# Reading a Nanobody's Interface with a HicA Toxin

A helical lysine stands out in this site, offering a partner a positive charge, a long hydrocarbon stem and a backbone open to hydrogen bonding. It belongs to our target, a type II toxin-antitoxin system HicA family toxin from Methanoculleus. The binder is a 123-residue nanobody.

Target sequence: MSRRPVVSGFKVIKYLESLGYTCLRQTGSHVRMVTQNGDEKFHVVVPLHNELRVGTLYSILDEVSKATGIPRNELIDAIR

Starting binder sequence: EVQLLESGGGEVQPGGSLRLSCAASGFSVSNYPMSWYRQAPGKQREWVSVILPNGITAYAESVKGRFTISRDNAKNTLYLQMSSLRAEDTAVYYCVRTDKIREAGISYNEKYWGQGTLVTVKP

Every structure and binding effect here is a computed estimate, presumably reasonable but never measured. Numbering runs sequentially along each chain and follows no antibody scheme.

At the start, S107 and N109 in the binder's CDR3 loop hold that lysine, K66. P33 in CDR1 and L52 in CDR2 rest against target T68, while binder W47 and V50 cover target I70. Each variant changes the baseline, meaning the best binder so far, and changes carry forward only where stated.

## The lysine and its surroundings

If we change N to L at position 54 and N to W at position 109, does the binder lose grip?

Result: Yes, its predicted grip loosens. Binder position 54 stays at the fringe. W109 lies against target F42 and K66, but the hydrogen bonds from binder N109 and S107 to K66 disappear. The bulky ring may displace CDR3, though neither change is tested alone.

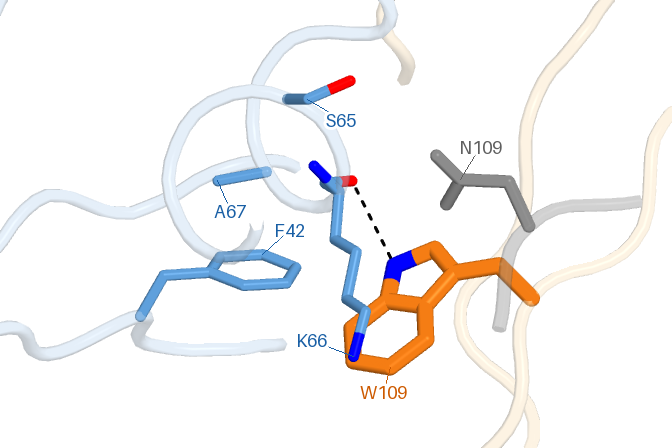
N to W at position 109 beside target F42, S65, K66 and A67, with the old side chain gray, the new one orange and target residues blue. Dashes in these pictures mark polar contacts in a single prediction; the text counts only contacts that most of the models share.

Is N to A at position 109 predicted to strengthen or weaken binding?

Result: Neither; predicted binding stays about the same. Alanine gives up the hydrogen bond to the backbone of target K66, while binder K100 gains packing against K66 and a salt bridge to target E63. These may offset each other. The baseline keeps N109.

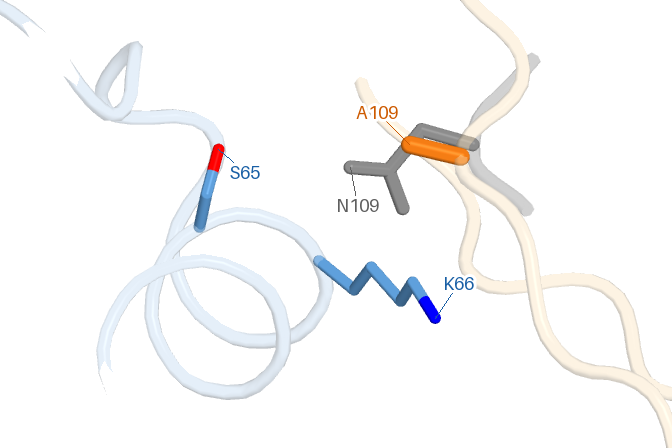
N to A at position 109, near target S65 and K66.

## The patch around target T68 and I70

Does P to N at position 33, with S to T at position 35, improve binding?

Result: No, a regression is predicted. N33 adds hydrogen bonds to target N37, A67 and T68, and T35 makes no lasting contact. Meanwhile binder P53 leaves target N37 and G38, and binder T98 leaves target G69. The polar gains may not repay the lost packing, but we cannot separate the two changes.

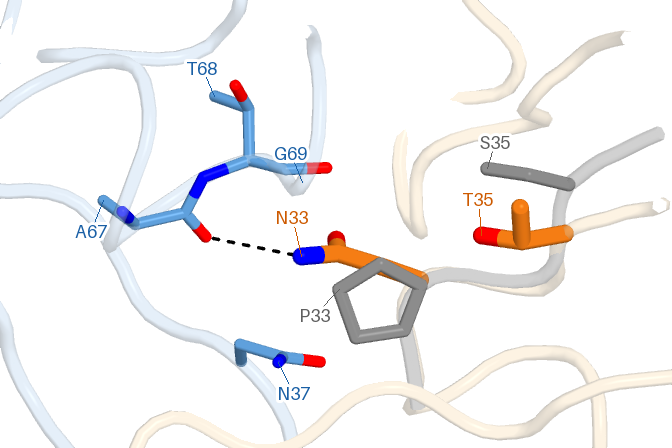
P to N at position 33 and S to T at position 35, with target N37, A67, T68 and G69.

Does L to S at position 52 bring stronger binding than the baseline's?

Result: No, modelled binding weakens greatly. Leucine presses against target T68, whereas serine hydrogen-bonds to its backbone, and binder T98 loses target G69. A small hydroxyl group, already well satisfied in water, is probably poor compensation for buried hydrocarbon.

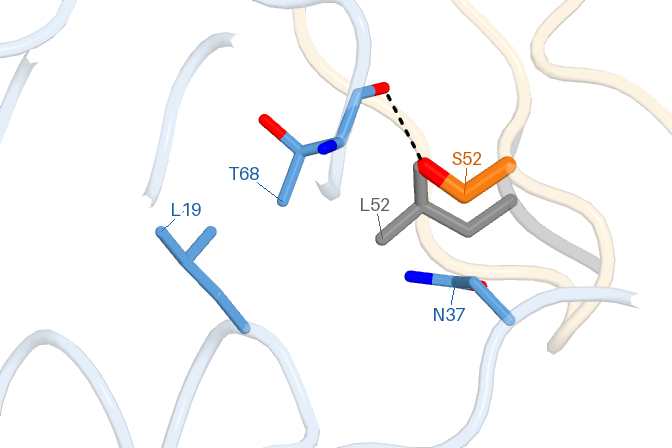
L to S at position 52, with target L19, N37 and T68.

After P to H at position 33, does the nanobody bind more or less avidly?

Result: Far less avidly, the prediction suggests. Proline sits against target T68, but with histidine the complex cannot be placed reliably, leaving no new contacts to interpret. The larger ring may simply not fit.

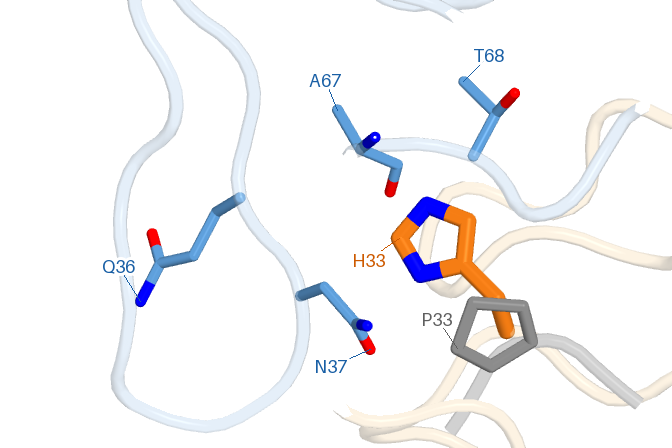
P to H at position 33, with target Q36, N37, A67 and T68.

If we change A to V at position 58, does the binder lose grip?

Result: No, its predicted grip tightens. Alanine only grazes target I70, while valine's extra methyl groups settle against it, plausibly extending the hydrophobic cover from binder W47 and V50. The gain comes even though binder R102 loses its salt bridge to target E40. V58 enters the baseline.

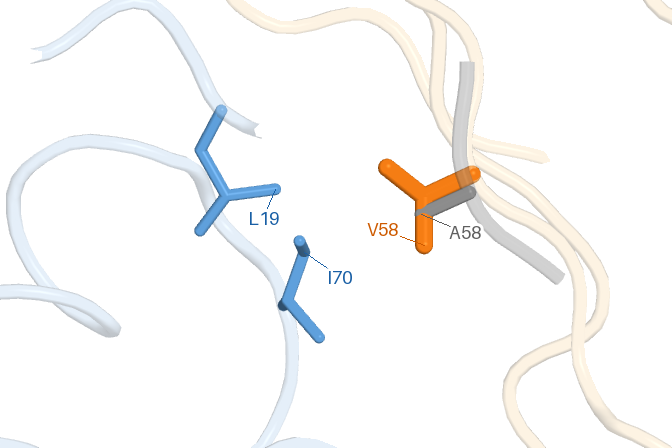
A to V at position 58, near target L19 and I70.

Is L to D at position 52 predicted to strengthen or weaken binding?

Result: It is predicted to weaken it severely. Where leucine lies against target T68, aspartate yields no trustworthy bound arrangement. Burying a charge is costly, and together with the serine variant this suggests a need for nonpolar bulk.

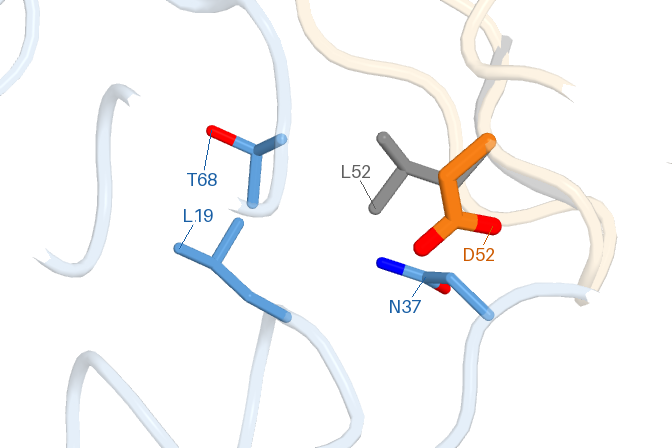
L to D at position 52, laid onto the earlier design's pose, with target L19, N37 and T68.

## The rim of CDR1 and the reach of CDR3

Does N to Q at position 31 represent an improvement?

Result: No; computed binding is neither better nor worse. Asparagine skims target G38, and the longer glutamine skims G38 and D39. Neither amide takes firm hold, and N31 stays.

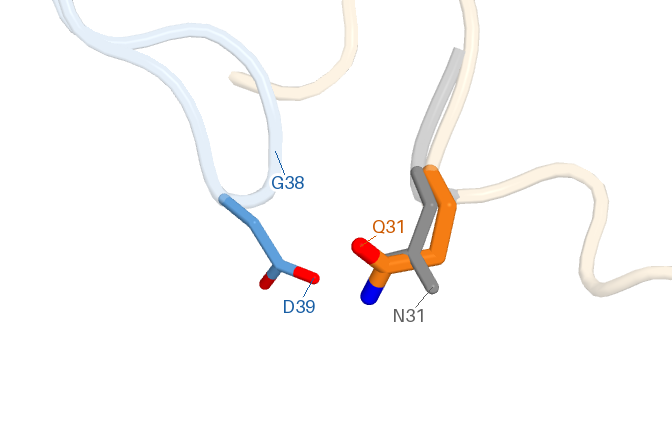
N to Q at position 31, near target G38 and D39.

Does S to T at position 28, with N to A at position 109, bring stronger binding than the baseline's?

Result: Yes, stronger binding is predicted, and both changes carry forward. Position 28 has no stable target contact before or after. A109 loses the hydrogen bond to target K66 but still leans on it, and binder L52 gains target L19. Alanine alone is neutral on the earlier baseline, so the credit remains unassigned.

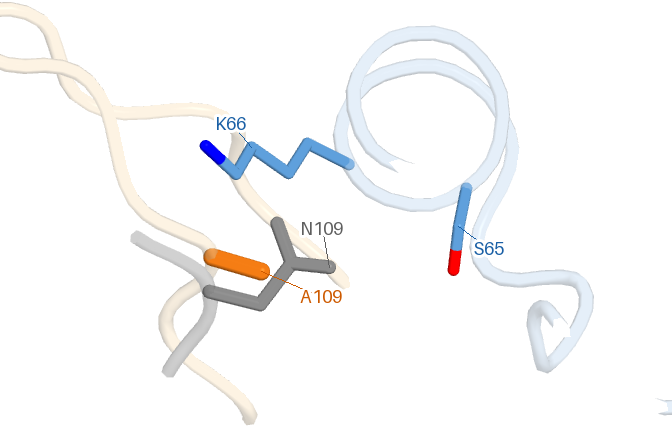
N to A at position 109, shown with target S65 and K66.

After K to R at position 100, does the nanobody bind more or less avidly?

Result: Apparently neither; modelled binding looks unchanged. The binder's lysine already pairs with target E63 and lies along F42, K66 and A67. Arginine adds a salt bridge to target E40 but drops A67. Exposed salt bridges compete with water, which may limit the benefit. K100 stays.

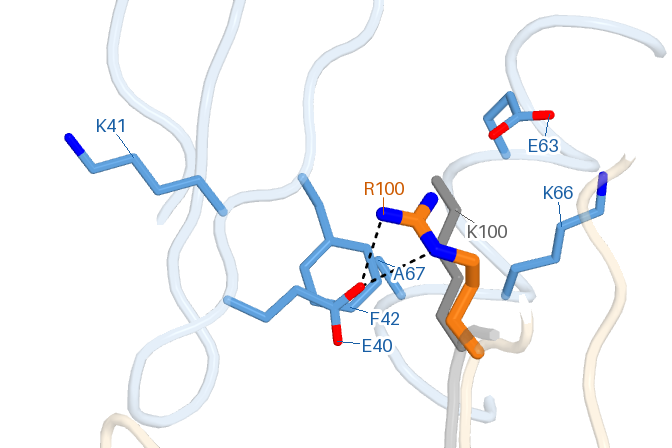
K to R at position 100, among target E40, K41, F42, E63, K66 and A67.

If we change N to Q at position 31 and Y to Q at position 108, does the binder lose grip?

Result: Yes, its grip is expected to loosen. Position 31 trades packing against target G38 for a backbone hydrogen bond, while position 108 only brushes target K66 either way. The earlier neutrality of Q31 casts suspicion on Q108, but the baseline has since changed and the contacts offer no clear explanation.

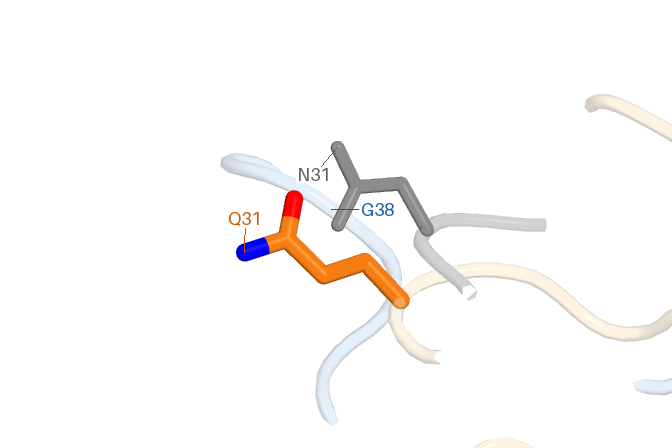
N to Q at position 31, beside target G38.

Is S to N at position 35, with Y to F at position 108, predicted to strengthen or weaken binding?

Result: It is predicted to weaken it sharply. Serine lightly touches target G69, asparagine lightly touches T68 as well, and position 108 loses its faint contact with target K66. Such small differences do not explain the drop or tell us which change causes it.

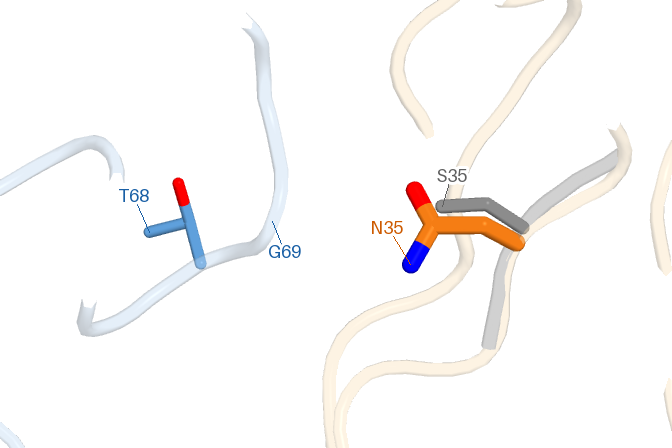
S to N at position 35, near target T68 and G69.

## Where CDR1 and the base of CDR3 meet the helix

Does D to P at position 99 represent an improvement?

Result: No, the prediction is a regression. Aspartate hardly reaches target K66, and proline makes no steady contact. Next door, however, binder K100 loses target F42 and E63 and shifts to E40, while binder N54 loses its hydrogen bond to target L19. Proline's constrained backbone may reshape CDR3, outweighing new CDR1 contacts with target G38.

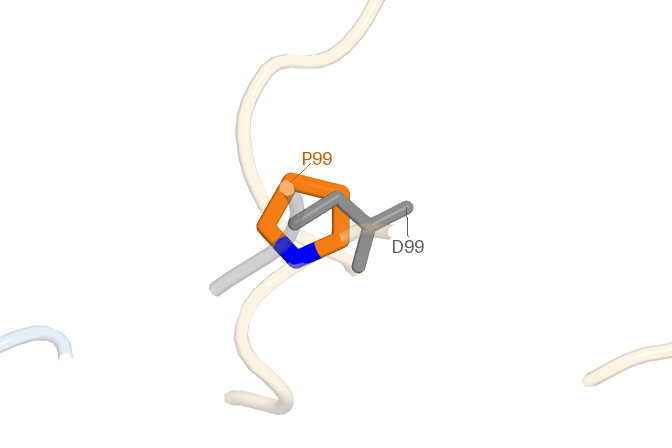
D to P at position 99, with no target residue close enough to draw.

Does P to I at position 33 bring stronger binding than the baseline's?

Result: No, computed binding is much weaker. Isoleucine keeps target T68 and adds N37, but binder L52 and N54 let go of target L19, and binder T98 loses target G69. The branched side chain seems to gain contact locally at its neighbors' expense.

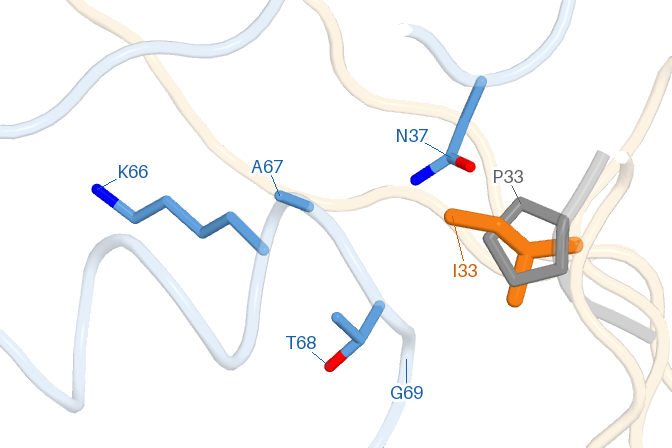
P to I at position 33, with target N37 and K66 through G69.

After T to W at position 98, does the nanobody bind more or less avidly?

Result: Much less avidly, by prediction. Threonine fits against target G69. Tryptophan keeps that contact and adds packing and a hydrogen bond at target K66, yet binder A109 loses K66 and binder L52 loses target L19. Glycine allows a close approach, which a large ring probably obstructs.

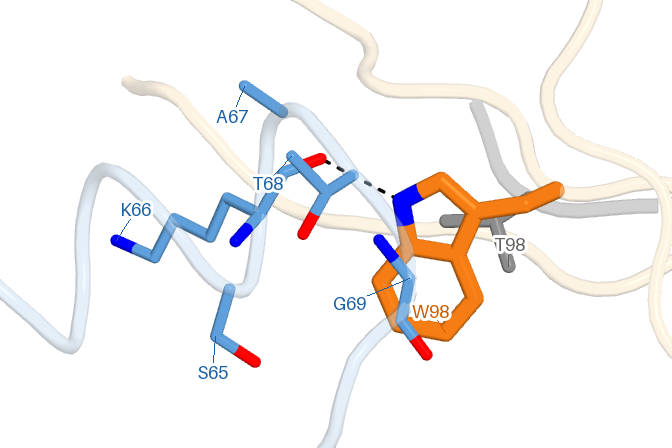
T to W at position 98, with target S65 through G69.

## From target F42 across to T68

If we change R to I at position 102, does the binder lose grip?

Result: No, its modelled grip tightens. Arginine has no settled partner in this baseline, whereas isoleucine nestles against target F42. A nonpolar side chain likely helps by shielding that aromatic ring from water. I102 joins the baseline.

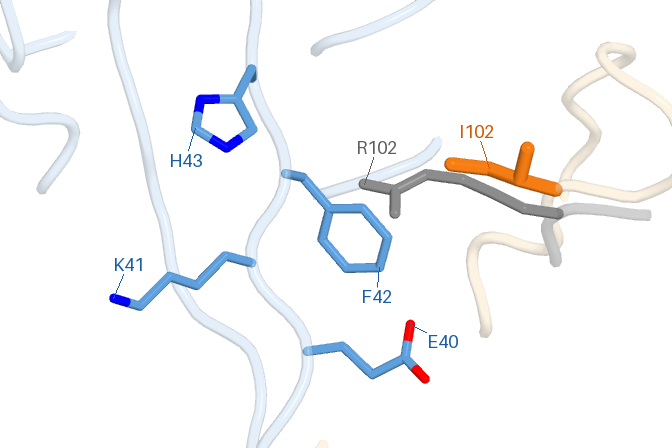
R to I at position 102, with target E40, K41, F42 and H43.

Is D to G at position 99 predicted to strengthen or weaken binding?

Result: It is predicted to weaken it greatly. Neither residue does more than graze target K66, yet binder S107 loses its hydrogen bonds to target E63 and K66. Since flexible glycine and rigid proline both disrupt other CDR3 contacts, aspartate may be supporting the loop's shape.

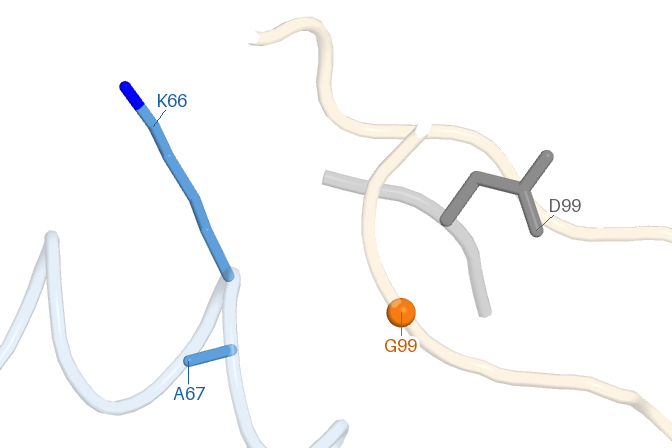
D to G at position 99, near target K66 and A67.

Does Y to W at position 108 represent an improvement?

Result: No; expected binding is about level. Either ring makes only glancing contact with target K66, so the larger one apparently finds nothing more to cover. Y108 stays.

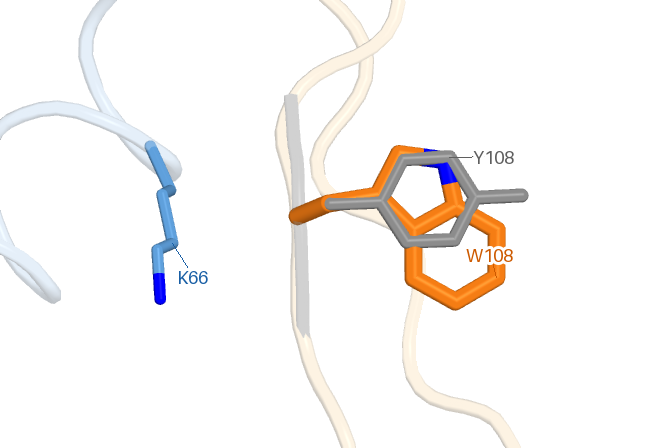
Y to W at position 108, beside target K66.

With I102 now in place, does P to I at position 33 bring stronger binding than the baseline's?

Result: No, predicted binding again falls steeply. Here proline contacts target N37 and T68, and isoleucine retains only T68. Binder N31 loses its packing against target G38, and binder L52 and N54 again release target L19. Proline's compact, rigid ring may help seat CDR1 and CDR2 together.

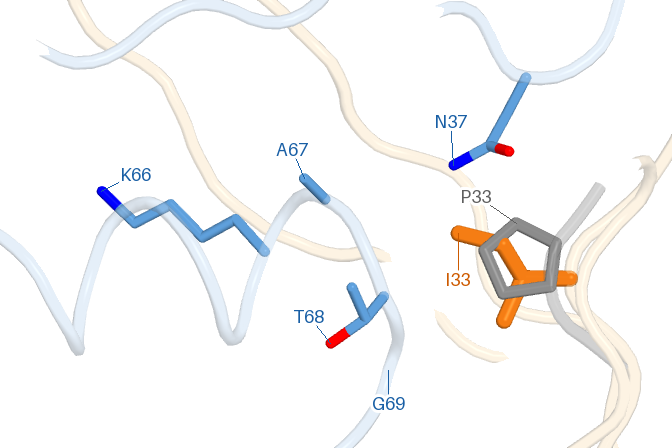
P to I at position 33, among target N37, K66, A67, T68 and G69.

## The whole interface

The best design of the series carries S to T at position 28, A to V at position 58, R to I at position 102 and N to A at position 109. It is predicted to bind far better than the start, and its interface is modelled with confidence.

Final binder sequence: EVQLLESGGGEVQPGGSLRLSCAASGFTVSNYPMSWYRQAPGKQREWVSVILPNGITVYAESVKGRFTISRDNAKNTLYLQMSSLRAEDTAVYYCVRTDKIIEAGISYAEKYWGQGTLVTVKP

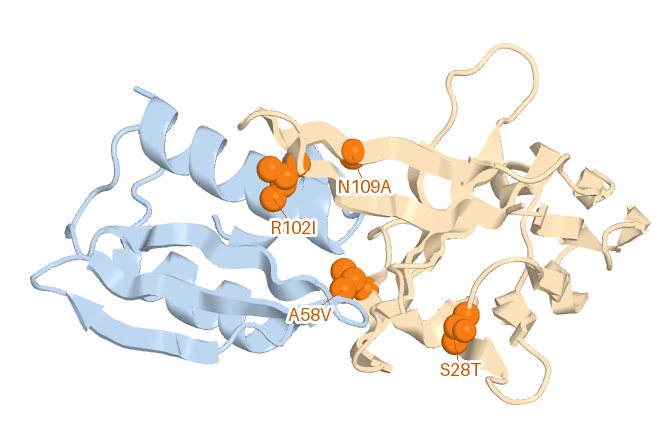
The whole final complex, with the target pale blue, the binder pale orange and side chains that differ from the start as orange spheres.

So what does this target want? The predictions favor nonpolar cover for its exposed hydrophobic residues. Binder W47, V50 and V58 surround target I70, binder L52 and I56 meet target L19, and binder I102 rests on target F42. Valine at 58 and isoleucine at 102 are the changes that each improve predicted binding on their own.

Around target T68 and G69, the predictions favor a close fit: compact proline at binder position 33, hydrophobic leucine at 52 and small threonine at 98. Along the helix, they favor a long positive side chain at binder position 100 to pair with target E63, and S107 to hydrogen-bond with target E63 and K66. Alanine suffices at 109, and tyrosine or tryptophan serves at 108. Binder D99 is worth keeping despite its slight contact, and so perhaps is S35, although it is only varied alongside other changes.

The predictions argue against replacing binder P33, putting serine or aspartate at 52, forcing a large ring into 98, or placing glycine or proline at 99. Several poorer variants gain contacts at the changed residue while losing them elsewhere, so judge each change by what happens across the whole interface.